# Designing a minibinder for a cupin type-2 domain protein

The target is a cupin type-2 domain-containing protein from unclassified Candidatus Peregrinibacteria.

Target sequence: MVYCYALCAMNAENTLQLFEDAYGGGEEVIQLPPEDPTEIICVIHPTDEHPEWSRAVAAIEKSVPHVHRITTETYRMIRGVLHLHCDDEVHRLVEGDVYVVHPGQVHWGETKEDDDLAIVDVECRPGWTAEDHILV

Starting binder: QEIALYYASKKRFYIAYKDDDGEYHWIEYDRKTKKLKSSKGFKVSEEIKEIIKEYAKKFLGDDYEEVKDEIEEILK

Computed backbone of the complex, before any changes:
């Protein structure tokens, strides 16, 4: 089976395999939502063990608008193109770009139809928690 | 009011709901320890209660029967 390259929709099977190949398959992998995900997150440096900072790699077709009360997030683009919405601005990020989301900023990202799926390294200080992931 | 965030992994199941006052209510199940946790003062409509139970039943699998009564108490 061959998927058309021009379709930027998430292929969860391929994304899971990519993370497994890159990180060895022992890491926690989170699908959002669990069925037909539009964001898949591979937790590299979990908050549970290191509350002062965390790191994850995310594949983002479309994330849900949210805000953090305490955590600063640093996005480092690994591959693809991400349109990061942050408050009233939209930032087009490409490989090698870095963007910092501060506490209190409402943000979400998307990969547009004609762009390659965004893969992003996300570092959080202090570490990311689900309780600090506040949907708006 | 709606389900705000939910996910299931090999390590846990998590579900959060935003009430009409904008407060978050959440339930977390740790698959290794088999312990259930929740936010304090959980408040839920009957419609959302049924959705939460449906997702818990689906994603906890065999473990659901072990924590079913505790989930019902949280949702009460």
């Amino acid at each position: 089976m061959v998927y058309c390259y021009a379709l930027c929709a998430m292929n969860a099977e391929n994304t899971l395999q990519l993370f497994e190949d890159a990180y060895g398959g022992g890491e926690e992998v989170i699908q959002l939502p669990p069925e037909d995900p539009t964001e898949i997150i591979c937790v590299i440096h979990p908050t549970d063990e290191h509350p002062e900072w965390s790191r994850a790699v995310a594949a983002i077709e479309k994330s849900v608008p949210h805000v953090h009360r305490i955590t600063t997030e640093t996005y480092r683009m690994i591959r693809g193109v991400l349109h990061l919405h942050c408050d009233d601005e939209v930032h087009r990020l490409v490989e090698g770009d870095v963007y910092v989301v501060h506490p209190g900023q409402v943000h979400w990202g998307e990969t547009k139809e004609d762009d390659d799926l965004a893969i992003v390294d996300v570092e959080c200080r202090p570490g990311w928690t689900a309780e600090d992931h506040i949907l708006v | 009011q709606e389900i705000a965030l939910y996910y299931a992994s090999k390590k846990r199941f998590y579900i959060a709901y935003k009430d009409d006052d904008g407060e978050y209510h959440w339930i977390e199940y740790d698959r290794k320890t088999k312990k259930l946790k929740s936010s304090k003062g959980f408040k839920v409509s009957e419609e959302i209660k049924e959705i939460i139970k449906e997702y818990a039943k689906k994603f906890l699998g065999d473990d659901y029967e072990e924590v079913k009564d505790e989930i019902e108490e949280i949702l009460k």

All structures and substitution effects here are computed predictions, not measurements.

## A4K, Y14F, I48V

True or false: these binder substitutions are predicted to favor binding relative to the incumbent, the best design so far. False; they disfavor it.

In the starting binder, strand residues A4 and Y14 rest against target L135 and A130, while helix residue I48 has no steady partner. The variant has no reliable placement, leaving the cause unclear.

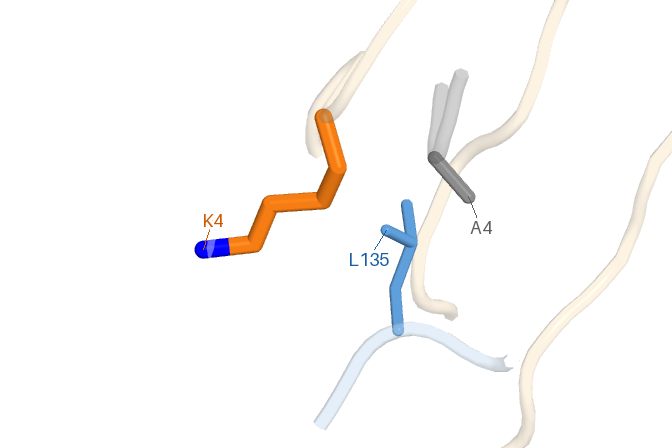
A4K near target L135, with the old side chain gray, the new one orange and target residues blue. Throughout, dashed lines are the polar contacts of just the one model drawn; the text counts only contacts that most of the models share.

## Y7N, A8R, Y24H

Does this variant enhance predicted binding? No, it reduces it.

Binder Y7, on strand 1, covers target I30 and L32, and Y24, on strand 3, meets target I134 and L135. A8 only grazes the target. No clear pose emerges, perhaps because smaller polar replacements cover these hydrophobic residues poorly.

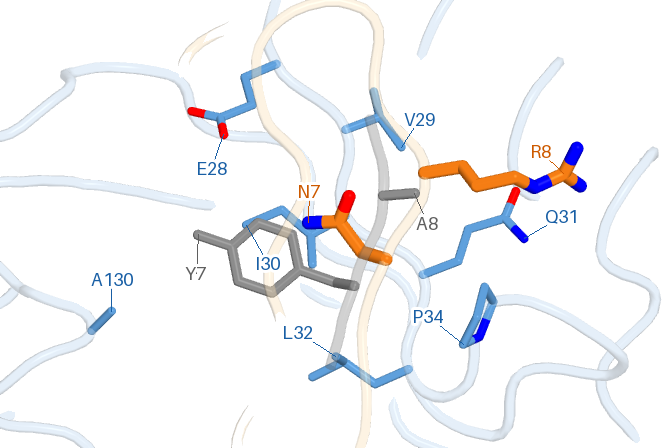
Y7N and A8R near target I30, L32 and P34.

## A4L, Y7S, Y24E

Do these substitutions strengthen or weaken the modelled complex? They weaken it.

Both tyrosines again give way to polar residues facing hydrophobic partners. A larger nonpolar residue at binder position 4 does not compensate, and the pose is uncertain.

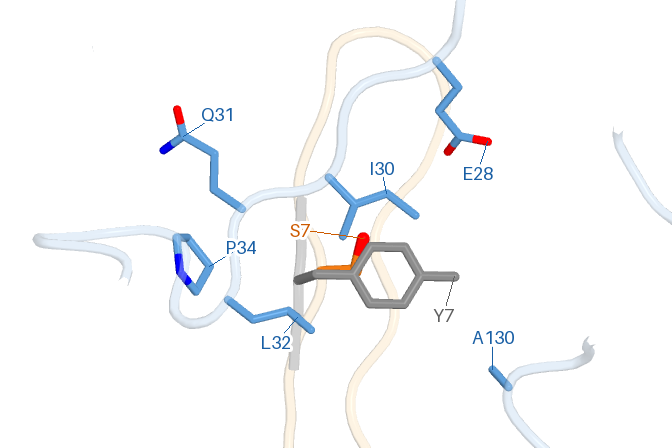
Y7S near target I30 and L32, overlaid on the earlier pose.

## Y7F, K18L, Y24S

True or false: this step is predicted to favor binding. True, by a wide margin, and the variant becomes the incumbent.

Binder F7 still covers target I30 and L32, without a hydroxyl to accommodate. On strand 2, L18 packs against target L135 and V136, which lysine only brushed. S24 keeps the hydrogen bond to the target's L135 backbone and nestles against I134 and L135.

Elsewhere, binder L5 shifts from target H133 to V64, Y6 hydrogen-bonds to target E35, K10 bonds to the target's G26 backbone, and R12 loses its salt bridge to target D48. Better hydrophobic matching may explain the gain, but no substitution can be credited alone.

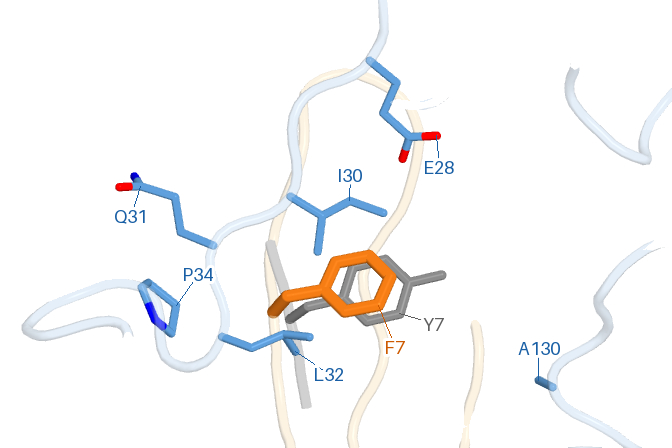
Y7F near target I30 and L32.

## L5E, F7I, K11H

Does this variant enhance predicted binding? No, it reduces it sharply.

Binder E5 hydrogen-bonds to target H133 but loses leucine's contact with target L32. I7 and loop residue H11 keep their predecessors' partners, while Y6 loses its bond to target E35. Losing an aromatic ring, or a positive charge beside target E28, may matter.

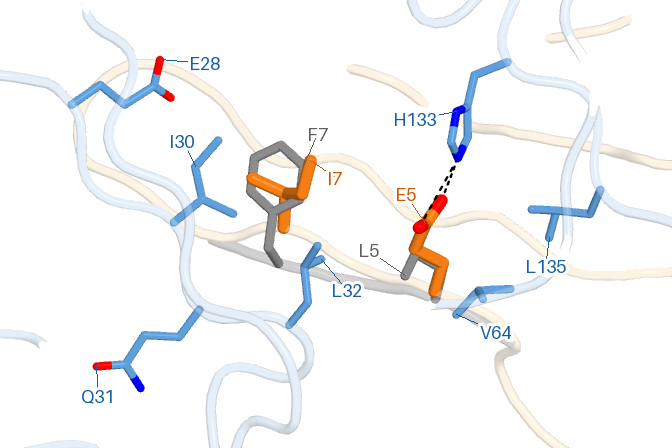
L5E and F7I near target I30, L32, V64 and H133.

## S9V, K10E, K11H

Does this step strengthen or weaken the modelled complex? It weakens it greatly.

Valine lacks the hydroxyl of binder S9, which hydrogen-bonds to target E28. Replacing both lysines also makes the binder's loop more negative beside that acidic residue. Either could explain why no dependable pose appears.

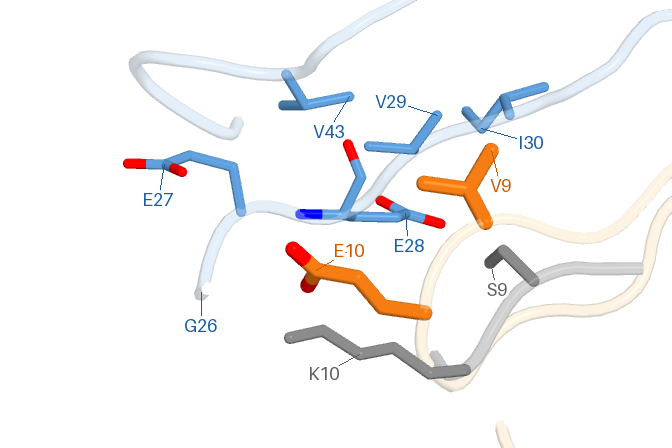
S9V and K10E near target G26 and E28, overlaid on the earlier pose.

## L5Y, F7Y, L18Y

True or false: these tyrosines are predicted to favor binding. False; they strongly disfavor it.

All three binder positions face hydrophobic target residues, including L32 and L135. Added bulk and hydroxyls may fit badly there, though the pose is too uncertain to tell.

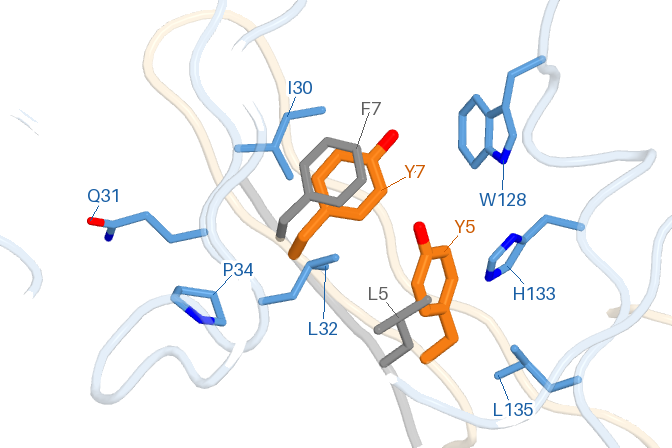
F7Y and L5Y near target I30, L32 and H133.

## A8P, S24N, K58E

Does this variant enhance predicted binding? No, it reduces it greatly.

Proline can disrupt the binder's first strand, asparagine enlarges position 24 beside target L135, and glutamate puts a like charge where helix residue K58 pairs with target E35. The model finds no convincing arrangement.

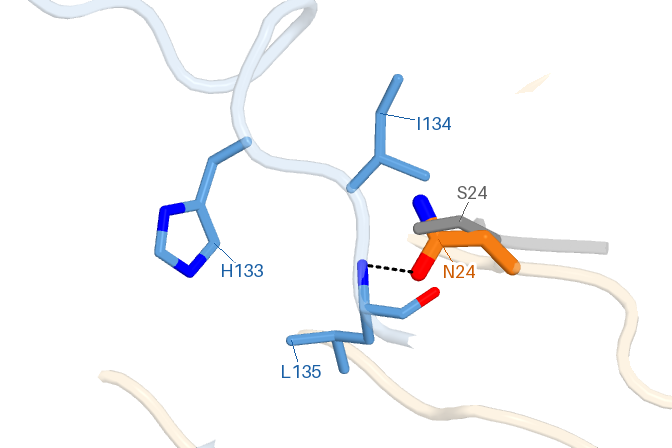
S24N near target I134 and L135.

## L5F, K11R, F59M

Do these substitutions strengthen or weaken the modelled complex? They weaken it substantially.

Binder F5 adds contacts with target H133 and L135, R11 gains a salt bridge to target D48, and M59 still touches target P34. Binder K10 loses its bond to target G26, but the contacts do not readily explain so large a drop.

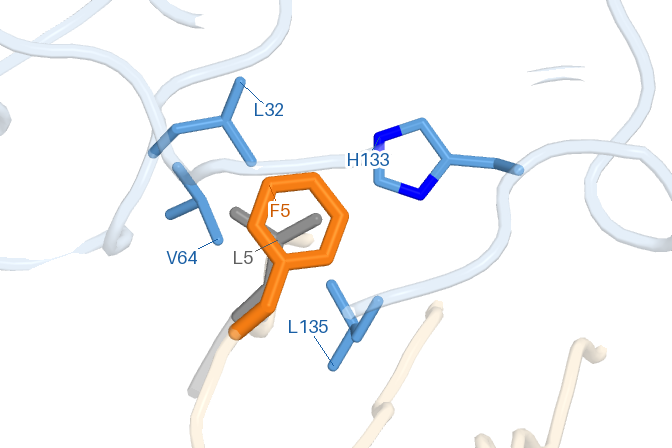
L5F near target L32, V64, H133 and L135.

## F7L, L18F, E28Q

True or false: this step is predicted to favor binding. False; it strongly disfavors it.

Binder positions 7 and 18 stay hydrophobic, yet the pose becomes uncertain, suggesting that shape matters too. The binder's own E28, also changed, only skims target W128 and A130 in the incumbent.

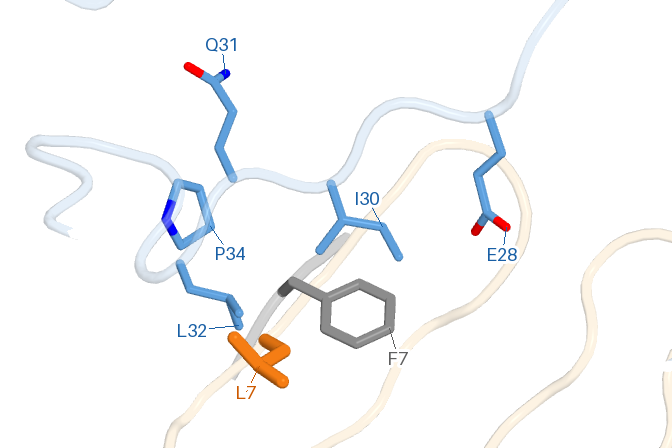
F7L near target I30 and L32, overlaid on the earlier pose.

## L5E, A8D, Y14H

Does this variant enhance predicted binding? No, it is essentially unaltered, and the incumbent stays.

Binder E5 gives up target V64 but touches L32 and L135 and hydrogen-bonds to H133. D8 remains peripheral, and H14 makes less contact with target A130 than tyrosine does. Gains and losses may cancel.

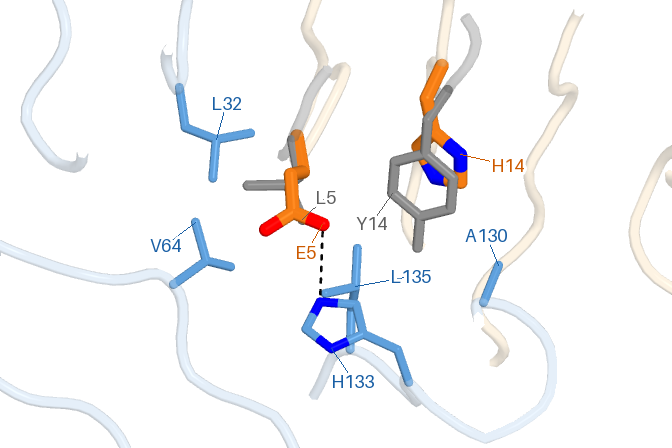
L5E and Y14H near target L32, A130 and H133.

## F7M, K11L, L18Q

Does this step strengthen or weaken the modelled complex? It weakens it severely.

The binder loses its ring against target I30 and L32 and its charge beside target E28, and turns polar against target L135 and V136. Without a trustworthy pose, each remains only a possible cause.

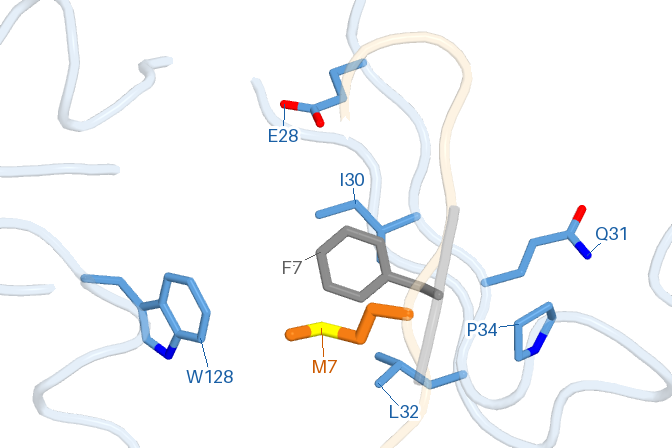
F7M near target I30 and L32.

## A4S, F7V, A8F

True or false: these substitutions are predicted to favor binding. False; they strongly disfavor it.

Serine brings a hydroxyl toward target L135, and valine probably covers less of target I30 and L32. A ring at neighboring binder position 8 does not compensate, and the placement is unresolved.

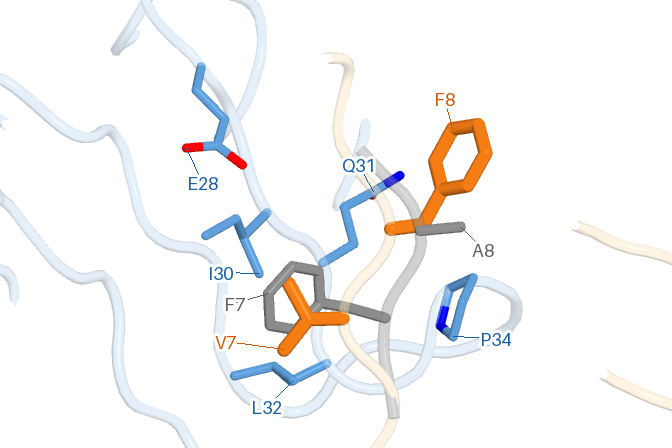
F7V and A8F near target I30, L32 and P34, overlaid on the earlier pose.

## F7Y, Y17F, S24Y

Does this variant enhance predicted binding? No, it reduces it sharply.

Both starting tyrosines return while binder L18 stays, and no firm pose results. This suggests that F7, S24 or both contribute to the earlier gain, although Y17F, at the fringe near target L135, clouds the comparison.

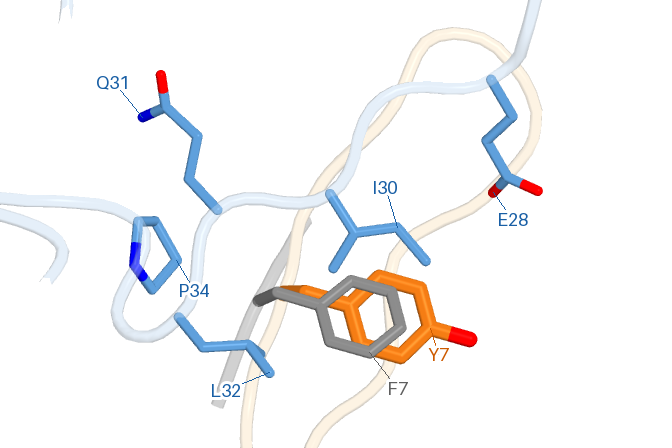
F7Y near target I30 and L32.

## K10E, K11R, F59Y

Do these substitutions strengthen or weaken the modelled complex? They weaken it.

Binder R11 again bridges to target D48, and Y59 hydrogen-bonds to target E35 as Y6 lets go of it. E10 loses lysine's bond to the target's G26 backbone, possibly repelled by the acidic loop.

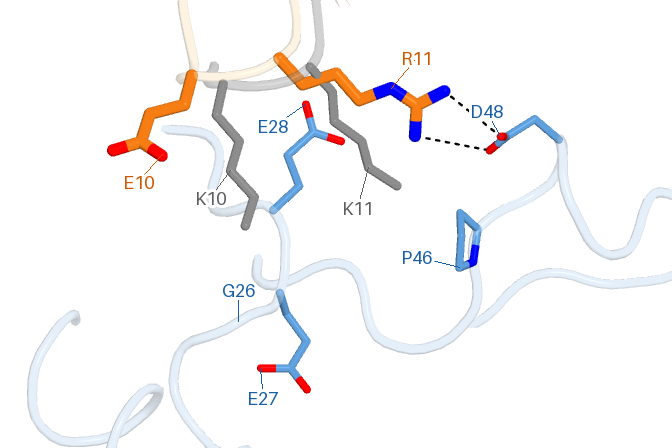
K11R and K10E near target G26, E28 and D48.

## A4K, L5E, F59Y

True or false: this step is predicted to favor binding. True, and the variant becomes the incumbent.

Binder K4 packs against target L135, plausibly through its hydrocarbon stem. E5 hydrogen-bonds to target H133 while keeping both L32 and V64, unlike the earlier E5 variants. Y59 stays on target P34, and Y6 loses its bond to target E35. Each substitution has also appeared in a losing variant, so context seems to matter.

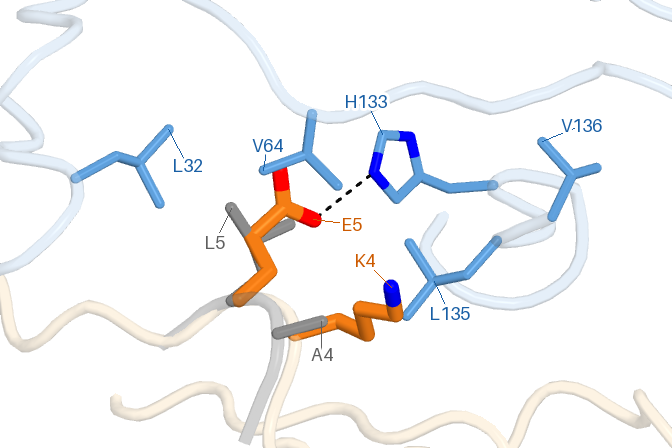
L5E and A4K near target L32, V64, H133 and L135.

## K10L, E28R, K37R

Does this variant enhance predicted binding? No, it reduces it greatly.

Leucine removes the amine of binder K10, which hydrogen-bonds to the target's G26 backbone. Binder positions 28 and 37 are marginal contacts, near target A130 and E131 respectively. The lost amine is a plausible cause, but no pose is clear enough to check.

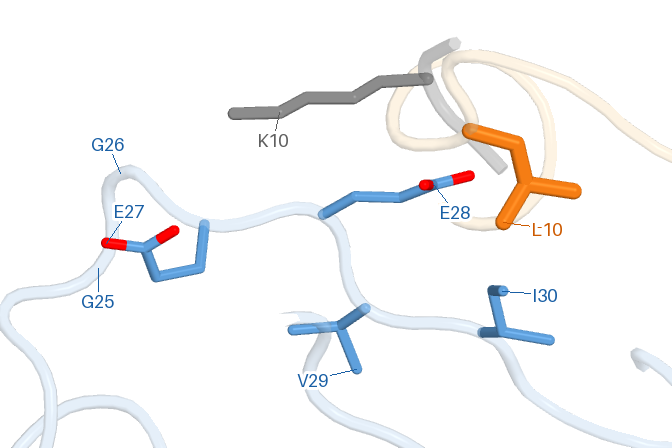
K10L near target G26 and E28, overlaid on the earlier pose.

## E5V, F7N, Y59L

Does this step strengthen or weaken the modelled complex? It weakens it substantially.

Binder V5 keeps target V64 but loses L32 and the bond to H133. N7 places a polar amide against target I30 and L32, probably a poor match, while L59 stays on target P34. Binder Y14 gains a bond to target H133 and R12 bridges to target D48, but binder D30 also approaches that acid's like charge.

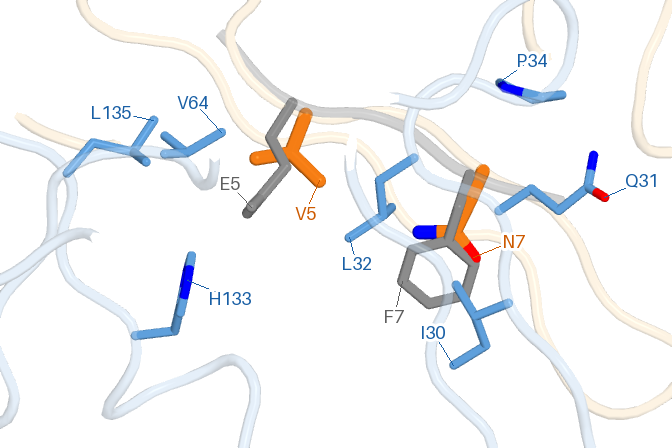
F7N and E5V near target I30, L32, V64 and H133.

## What this target wants

The best design carries Y7F, K18L and Y24S together with A4K, L5E and F59Y. It is predicted to bind far better than the start, with a confidently modelled interface.

Final binder: QEIKEYFASKKRFYIAYLDDDGESHWIEYDRKTKKLKSSKGFKVSEEIKEIIKEYAKKYLGDDYEEVKDEIEEILK

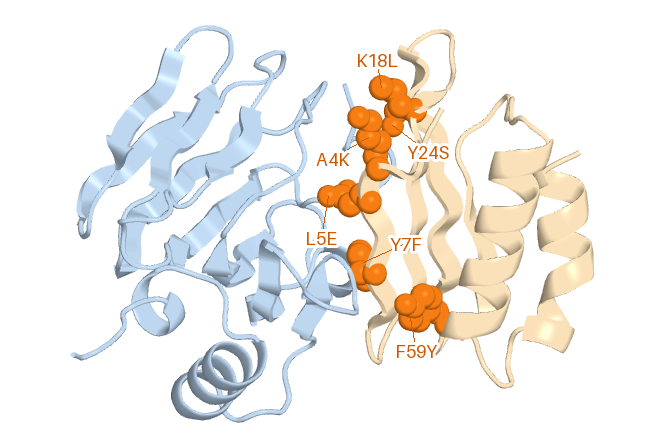
The final complex, with the target pale blue, the binder pale orange and side chains that differ from the start as orange spheres.

The predictions favor a binder sheet covering two hydrophobic patches. Phenylalanine at position 7 suits target I30 and L32. Around target I134, L135 and V136, the favored combination is leucine at 18, serine at 24 and the stem of lysine at 4. Glutamate at 5 can pack while bonding to target H133, and aromatic rings at 6 and 59 meet target P34.

Hydrogen-bond donors and positive charges suit the acidic surroundings: binder S9, K10, K11 and R12 beside target G26 to E28, and binder K58 opposite target E35.

The predictions argue against replacing F7 or L18, enlarging S24, or removing the lysines at 10 and 11. Because substitutions always come in groups, these are trends rather than isolated effects, and extra contacts alone do not ensure better predicted binding.